# Shaping a nanobody loop against TusB

The target is sulfurtransferase complex subunit TusB from Shewanella: MILHHIQTSTMSDDALNTCLRYIHPTDSILLSSDAVNCLLQTQWQQRLANIKLFVLQDDLVARGLFERLMMLANKTASSFDIIDYSQFVEQSLLHDKVITW

The starting nanobody, numbered sequentially along its chain, is: EVQLLESGGGEVQPGGSLRLSCAASGFTISDRVMSWYRQAPGKQREWVSTIYVDGSTEYAESVKGRFTISRDNAKNTLYLQMSSLRAEDTAVYYCAAPKSRVFGRVSPSESYFGYWGQGTLVTVKP

Backbone model:
Amino acid sequence: MILHHIQTSTMSDDALNTCLRYIHPTDSILLSSDAVNCLLQTQWQQRLANIKLFVLQDDLVARGLFERLMMLANKTASSFDIIDYSQFVEQSLLHDKVITW
Amino acid sequence: EVQLLESGGGEVQPGGSLRLSCAASGFTISDRVMSWYRQAPGKQREWVSTIYVDGSTEYAESVKGRFTISRDNAKNTLYLQMSSLRAEDTAVYYCAAPKSRVFGRVSPSESYFGYWGQGTLVTVKP
């Protein structure tokens, strides 16, 4: 069980696309930094819908995206966990390893 | 299927007390923030209180010291204990939860909440 950590925008590289090609159904994805922007796009919400997904709250707040994302999530069937840094550490310990892309 | 069902409303005299309940189904209330809101006739819905995943609480200034938010995780139920009730507390009271699990503290905003109950009426007689 692997925690896949994505930190870059889908507009800047292919990290998330590549991750999705190798991900196992039991794995999780953590979005941080600029990667959190992808959740504003419907296509990415759909592609991530069946994956265990974590999003760092501090990075949403720092980018002014928290309210927009919560409003979008309320309109769709999207399901993800908004976590703080201490819960990121907990998830890292619960997974067999972390891969940063 | 997610449901939030409020109960415990009614008529009460000034200075009286009521305890509101919000039974949740379809999700676990301990894994996300939960809030109470209220709407008086002809007014905008306003925030009353929030309980966070870590158990910490916040209250609107108008109810601080008189209302207590709590939860019973075993019953999956949120509570609002109201005391020293005043005429201005007359409103329909709603419980609310976000669709996403939110583990950190956030400023209360009505737009964060995608699950709402139908409300329970509290009337404080003049």
């Amino acid at each position: 069980m692997i925690l896949h950590h994505i930190q870059t925008s889908t507009m800047s590289d292919d990290a998330l696309n590549t991750c999705l090609r190798y991900i196992h159904p039991t794995d999780s994805i953590l979005l941080s930094s600029d990667a959190v922007n992808c959740l504003l796009q419907t296509q990415w919400q759909q592609r991530l819908a069946n994956i265990k997904l974590f999003v760092l709250q501090d990075d949403l707040v720092a980018r002014g995206l928290f309210e927009r994302l919560m409003m979008l999530a309320n309109k769709t069937a999207s399901s993800f966990d908004i976590i703080d840094y201490s819960q990121f550490v907990e998830q890292s310990l619960l997974h067999d390893k972390v891969i940063t892309w | 299927e997610v449901q939030l069902l409020e109960s415990g409303g009614g008529e009460v005299q000034p200075g009286g007390s009521l305890r509101l309940s919000c039974a949740a189904s379809g999700f676990t209330i301990s894994d996300r923030v939960m809030s109470w809101y209220r709407q008086a006739p002809g007014k905008q819905r306003e925030w009353v209180s929030t309980i966070y995943v870590d158990g910490s609480t916040e209250y609107a200034e108008s109810v601080k010291g008189r209302f207590t938010i709590s939860r019973d995780n075993a019953k999956n139920t949120l509570y609002l204990q109201m005391s020293s009730l005043r005429a201005e507390d007359t409103a329909v009271y709603y419980c609310a939860a976000p669709k996403s699990r939110v583990f950190g503290r956030v400023s209360p905003s009505e737009s964060y909440f995608g699950y709402w109950g139908q409300g329970t009426l509290v009337t404080v007689k003049p």

Every structure and outcome here is a computed prediction, not a measurement.

## Round 1

Problem: What does F103W+G104N+R105K do in CDR3, the nanobody's third binding loop?

Solution: It ranks lower than the parent, the best design so far. In the parent, binder F103 rests against target D81, I83 and Q87 and forms a backbone hydrogen bond with I82, while the binder's G104 and R105 backbones bond to target Q57. The variant cannot be placed reliably, and no single swap can be blamed.

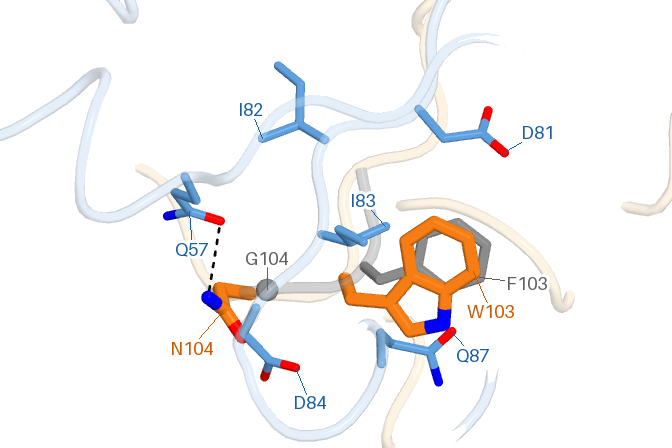
F103W+G104N near target Q57, I83 and Q87, with old side chains gray, new ones orange and target residues blue. Here and below, any dashes link polar atoms that lie close in one sampled model; only those that persist from model to model count as bonds in the text.

## Round 2

Problem: Does one extra carbon in CDR3, V106I, matter?

Solution: The predicted effect is positive, and I106 is carried forward. Both side chains meet F66 on a target helix, where the longer isoleucine may fit the aromatic ring more snugly. The backbone of binder K99 also gains a hydrogen bond to target N74.

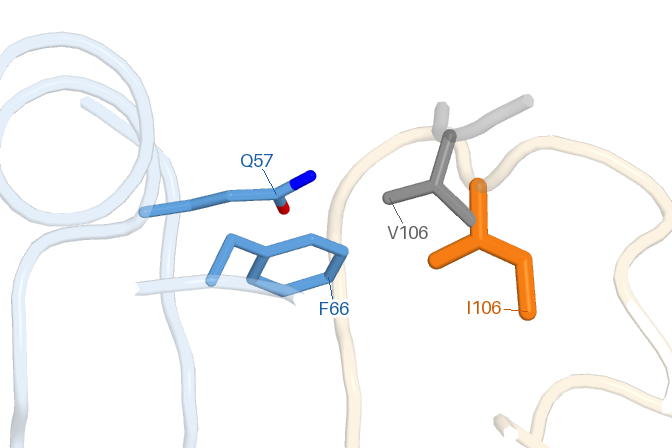
V106I beside target F66 and Q57.

## Round 3

Problem: How does S100V, a polar-to-hydrophobic swap in the same loop, fare?

Solution: It ranks higher and becomes the parent. Serine only grazes target A73 and F80, whereas valine nestles among M70, A73, F80 and I82. Covering this nonpolar patch is the likely benefit.

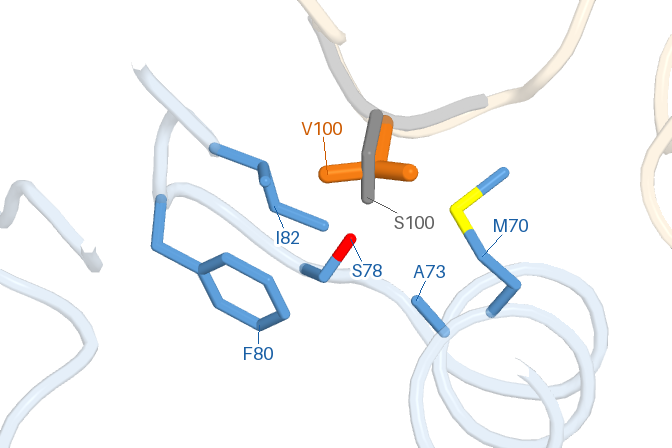
S100V among target M70, A73, F80 and I82.

## Round 4

Problem: What follows from three consecutive aromatics in CDR3, V102Y+F103W+G104Y?

Solution: The variant is far inferior by the score. Binder Y102 adds contact with target F66, and Y104 with target Q57. However, position 103 loses its backbone bond to target I82, and binder K99 and R105 lose theirs to target N74 and Q57. The combined bulk may push the loop out of alignment.

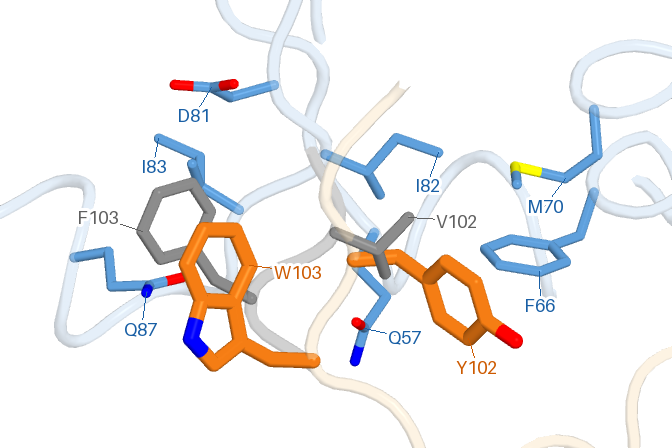
V102Y+F103W near target F66, M70, I82 and Q87.

## Round 5

Problem: Where does the CDR3 combination R101M+Y112S+F113E land?

Solution: It ranks far lower, with no dependable bound arrangement. In the parent, binder R101 forms a salt bridge with target D81, Y112 lies across the target's helical F66, E67 and M70, and F113 brushes target N74. Removing a charge pair and an aromatic surface is plausibly costly, though their shares cannot be separated.

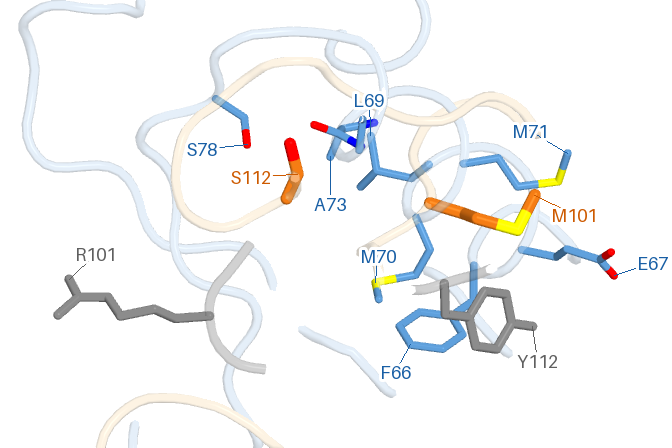
R101M+Y112S laid onto the parent's pose, near target F66, E67, M70 and N74.

## Round 6

Problem: How does binder position 100 respond to a much larger hydrophobe, V100W?

Solution: The predicted effect is strongly negative. Tryptophan keeps target A73, F80 and I82, reaches L69 and S79, and bonds to the S78 backbone, but gives up M70. Reaching more residues does not ensure a better fit, and the ring is probably too large here.

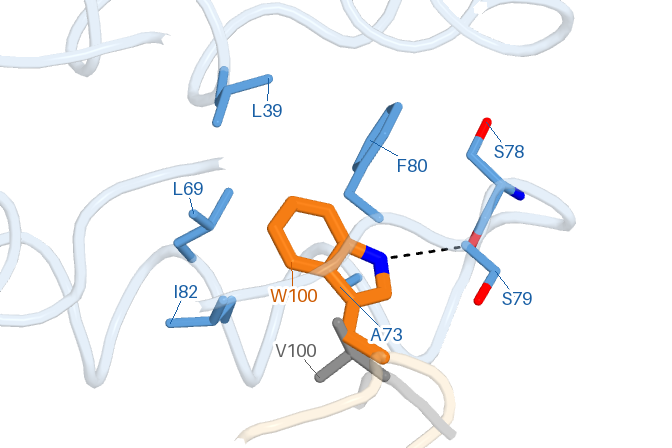
V100W among target L69, A73, S78, F80 and I82.

## Round 7

Problem: What does an aromatic ring later in CDR3, S111F, bring?

Solution: The ranking hardly moves, so serine stays. Either residue touches target M71 and bonds through its backbone to N74, so the ring finds no new partner. Elsewhere, binder V100 loses contact with target I82.

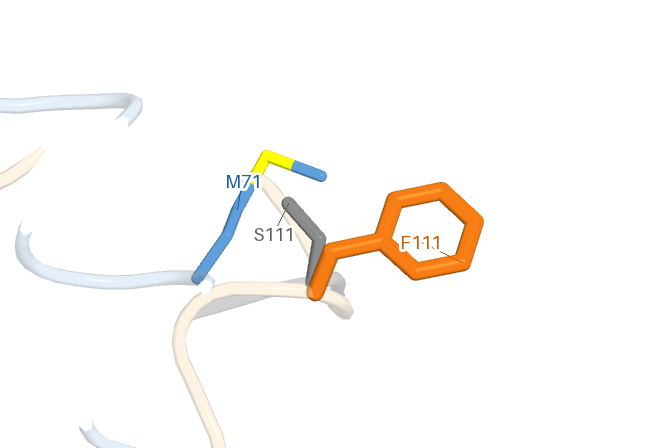
S111F beside target M71.

## Round 8

Problem: What happens when R101H shortens a CDR3 arginine to histidine?

Solution: The swap is expected to hurt. Histidine keeps the backbone bond to I82 on the target strand, but a hydrogen bond replaces the salt bridge to neighboring D81. Being mostly uncharged, histidine is probably a poorer partner for that carboxylate.

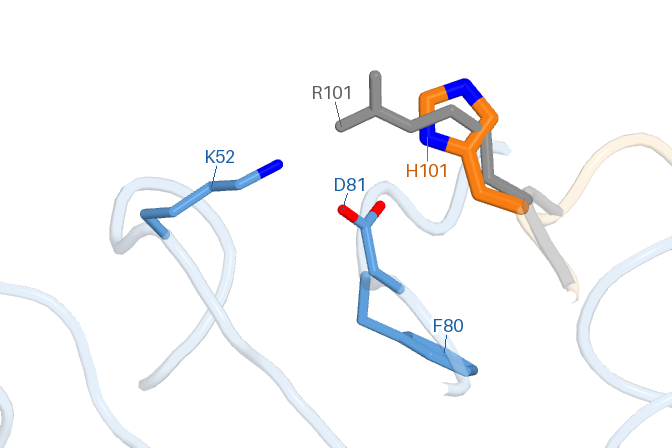
R101H near target K52, F80 and D81.

## Round 9

Problem: And what of a small hydroxyl side chain there, R101S?

Solution: It ranks below the parent. Serine still touches target D81 and keeps the backbone bond to I82, but the salt bridge goes, as does binder V100's contact with target I82. Removing arginine's positive charge from beside target K52 apparently does not repay the loss.

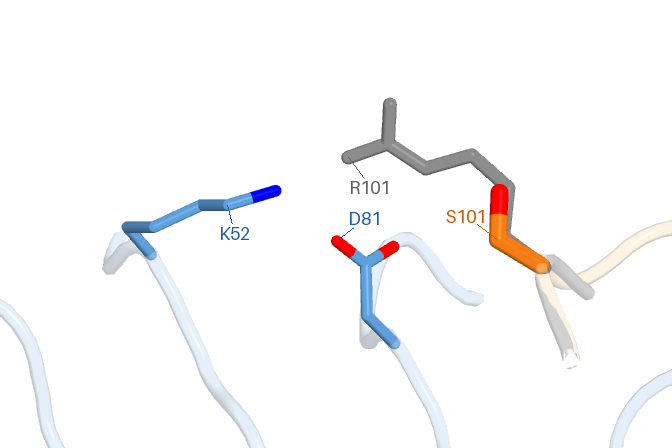
R101S near target K52 and D81.

## Round 10

Problem: How does CDR3 take V100A+F103P+S109D?

Solution: The result ranks far lower. Binder A100 only skims the patch valine covers. P103 touches target Q57 and I82 through D84, but proline has no amide hydrogen, and the backbone bond to I82 disappears. Binder R105 loses its bond to target Q57, while position 109 has no lasting contact before or after. Several losses may contribute.

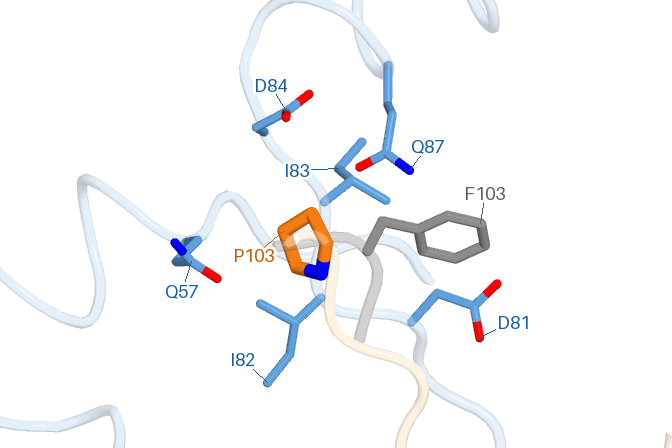
F103P near target Q57, I82, I83 and D84.

## Round 11

Problem: Does removing a CDR3 charge with K99Q make a difference?

Solution: The predicted effect is neutral, and lysine remains. Glutamine stays against target N74, adds A73 and A77, and moves its side-chain bonding to the backbone of loop residues A77 and S78. Binder S111 gains a bond to target E67, while V100 slips off target A73. These changes seem to balance.

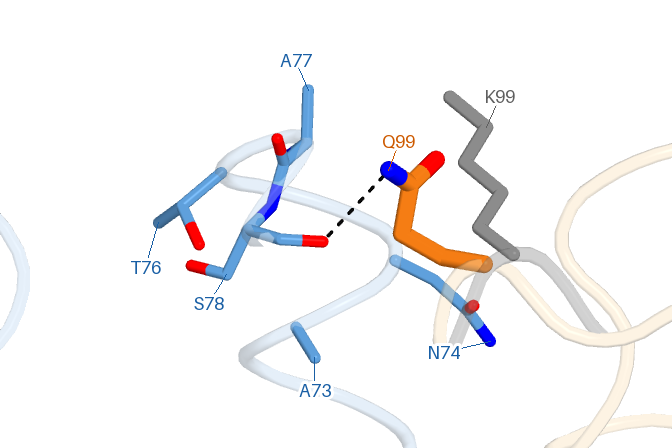
K99Q near target A73, N74, A77 and S78.

## Round 12

Problem: What does the binder swap V100A do alone?

Solution: It is inferior by the score. Alanine makes only glancing contact with target M70, A73 and I82. Taken with serine and tryptophan, this suggests that the patch suits a medium-sized hydrophobe.

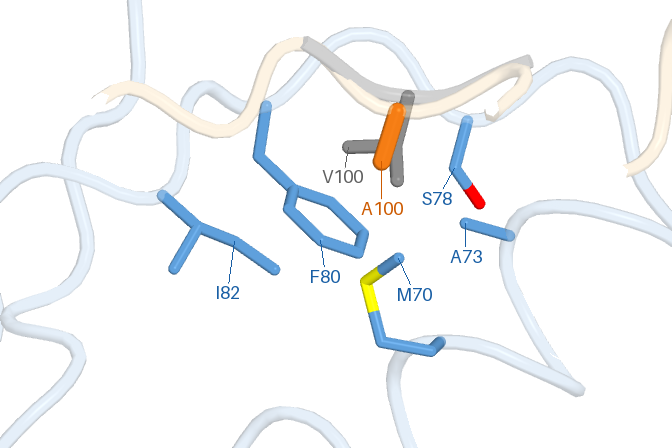
V100A among target M70, A73, F80 and I82.

## Round 13

Problem: What comes of three smaller CDR3 side chains, K99V+Y112A+F113S?

Solution: They are expected to hurt badly, and no trustworthy pose emerges. The swaps remove the lysine that bonds to target N74, the tyrosine that covers target F66, E67 and M70, and a phenylalanine with little target contact. Round 5 also replaces both rings, hinting that one or both matter, but neither is tested alone.

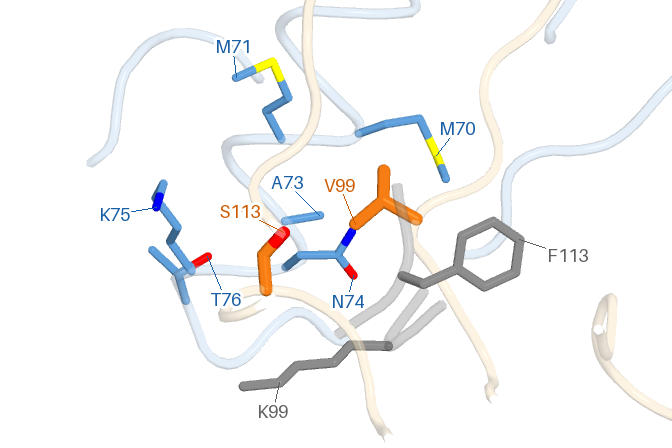
K99V+F113S laid onto the parent's pose, near target M70, A73 and N74.

## Round 14

Problem: How does P98T+S107P+G114K, spread along CDR3, compare with the parent?

Solution: It is superior by the score, and all three swaps are kept. Binder T98 meets target M70 as proline does, and P107 brushes target F66 where serine has no steady partner. Unlike glycine, which hardly reaches target N74, K114 lies against it and bonds to its backbone.

Binder K99 shifts from N74 to the target's A73 and T76 backbones, and S111 gains a bond to target E67. Lysine amines suit the carbonyls exposed near a helix end, and proline may steady the loop, but the credit belongs to the set.

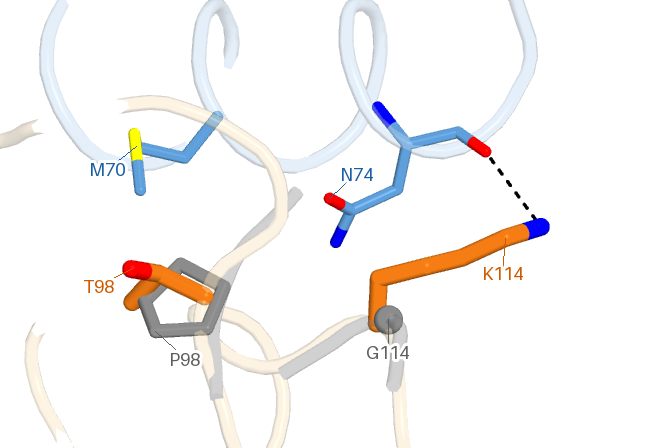
P98T+G114K beside target M70 and N74.

## Round 15

Problem: What does an aromatic at binder position 101, R101Y, do?

Solution: It ranks about level, so arginine stays. Tyrosine loses the salt bridge but keeps contact with target D81 and the backbone bond to I82, and adds a hydrogen bond to Q87. Binder F103 trades target D81 and I83 for D84, and K99 gains a bond to the target's S78 backbone. The salt bridge seems replaceable when other contacts compensate.

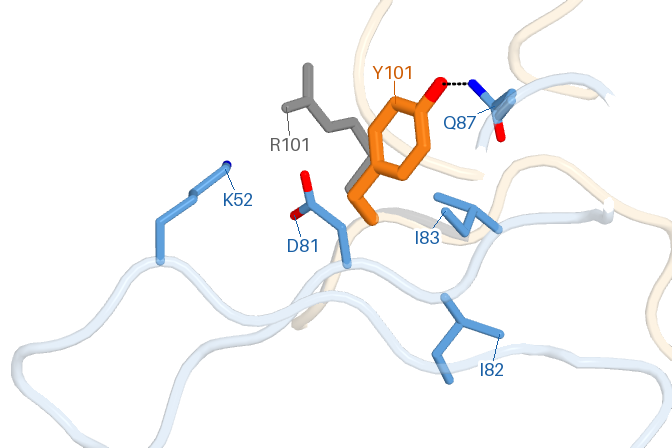
R101Y near target K52, D81, I82 and Q87.

## Round 16

Problem: How does the same exchange fare further along CDR3, as R105Y?

Solution: The score is essentially unchanged, and the parent stands. Both residues bond to target Q57 through their backbone, which may explain why the side chain makes little difference.

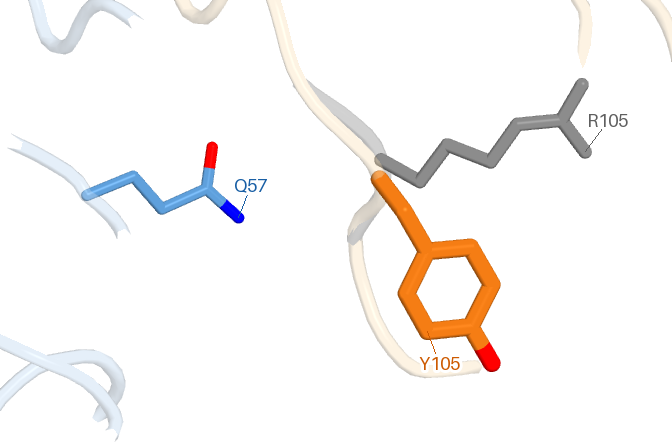
R105Y beside target Q57.

## Round 17

Problem: What does adding a hydroxyl to a CDR3 ring, F103Y, change?

Solution: It is expected neither to help nor to hurt, and is not adopted. Tyrosine preserves the contacts with target D81, I83 and Q87 and the backbone bond to I82. Its hydroxyl picks up no bond to the target.

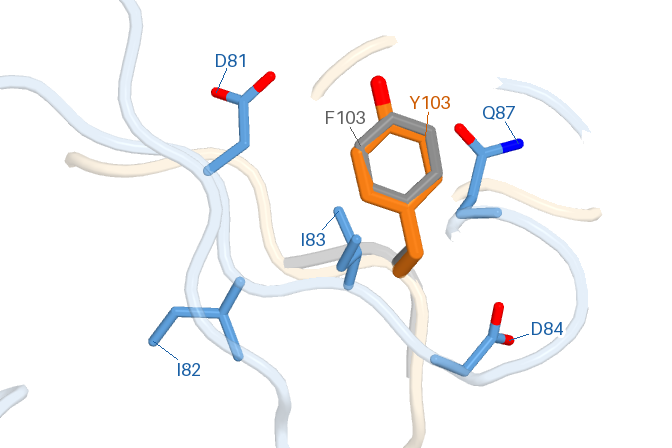
F103Y near target D81, I82, I83 and Q87.

## Round 18

Problem: What happens with a short amide at binder position 99, K99N?

Solution: The ranking is about the same, and lysine is retained. Asparagine bonds to the same target backbone positions, A73 and T76, while binder V100 gains contact with target S78. As with glutamine, hydrogen bonding appears to suffice without a charge.

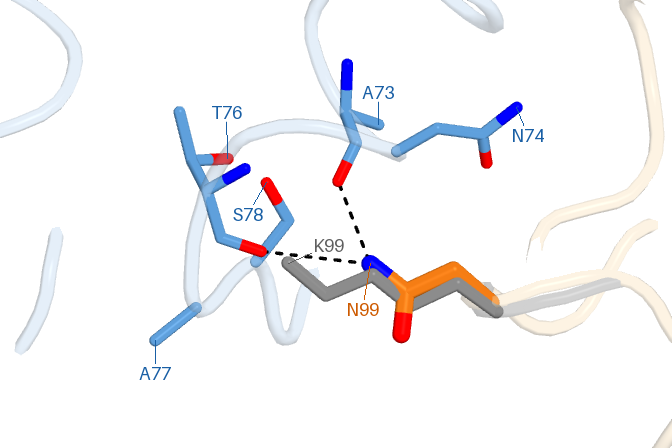
K99N near target A73, T76 and S78.

## What TusB asks of a binder

The best design comes from round 14, carries P98T+S100V+V106I+S107P+G114K, and ranks far higher than the start, with a confidently predicted interface: EVQLLESGGGEVQPGGSLRLSCAASGFTISDRVMSWYRQAPGKQREWVSTIYVDGSTEYAESVKGRFTISRDNAKNTLYLQMSSLRAEDTAVYYCAATKVRVFGRIPPSESYFKYWGQGTLVTVKP

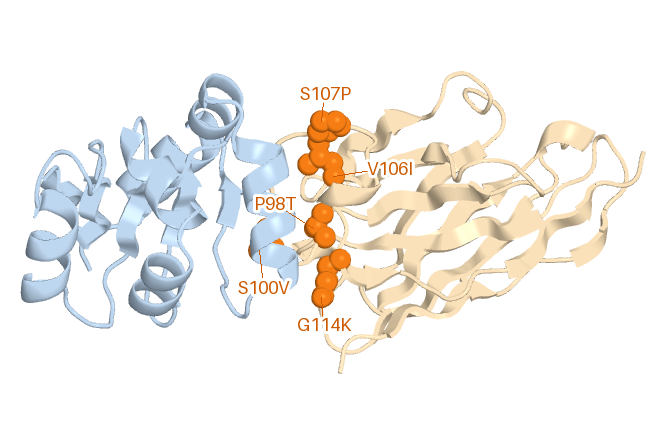
The final complex, with the target pale blue, the binder pale orange and side chains that differ from the start as orange spheres.

CDR3 carries the modelled interface. Over the target's nonpolar F66, M70, F80 and I82, the predictions favor medium-sized hydrophobes: valine at binder position 100 and isoleucine at 106, alongside the original V102. Binder Y112 covers the target helix and looks worth keeping, though the evidence comes only from combined swaps.

Along the target strand, they favor preserving the backbone bonds from binder 101 and 103 to target I82, with arginine or tyrosine at 101 and phenylalanine or tyrosine at 103. Near target N74, they favor a hydrogen-bond donor at binder 99, and K114 together with T98 and P107. Binder positions 105 and 111 each accept an aromatic without gain.

The predictions disfavor serine, alanine or tryptophan at binder 100, and histidine or serine at 101. They also count against combinations that crowd positions 102 to 104, put proline at 103, or strip the rings from both 112 and 113.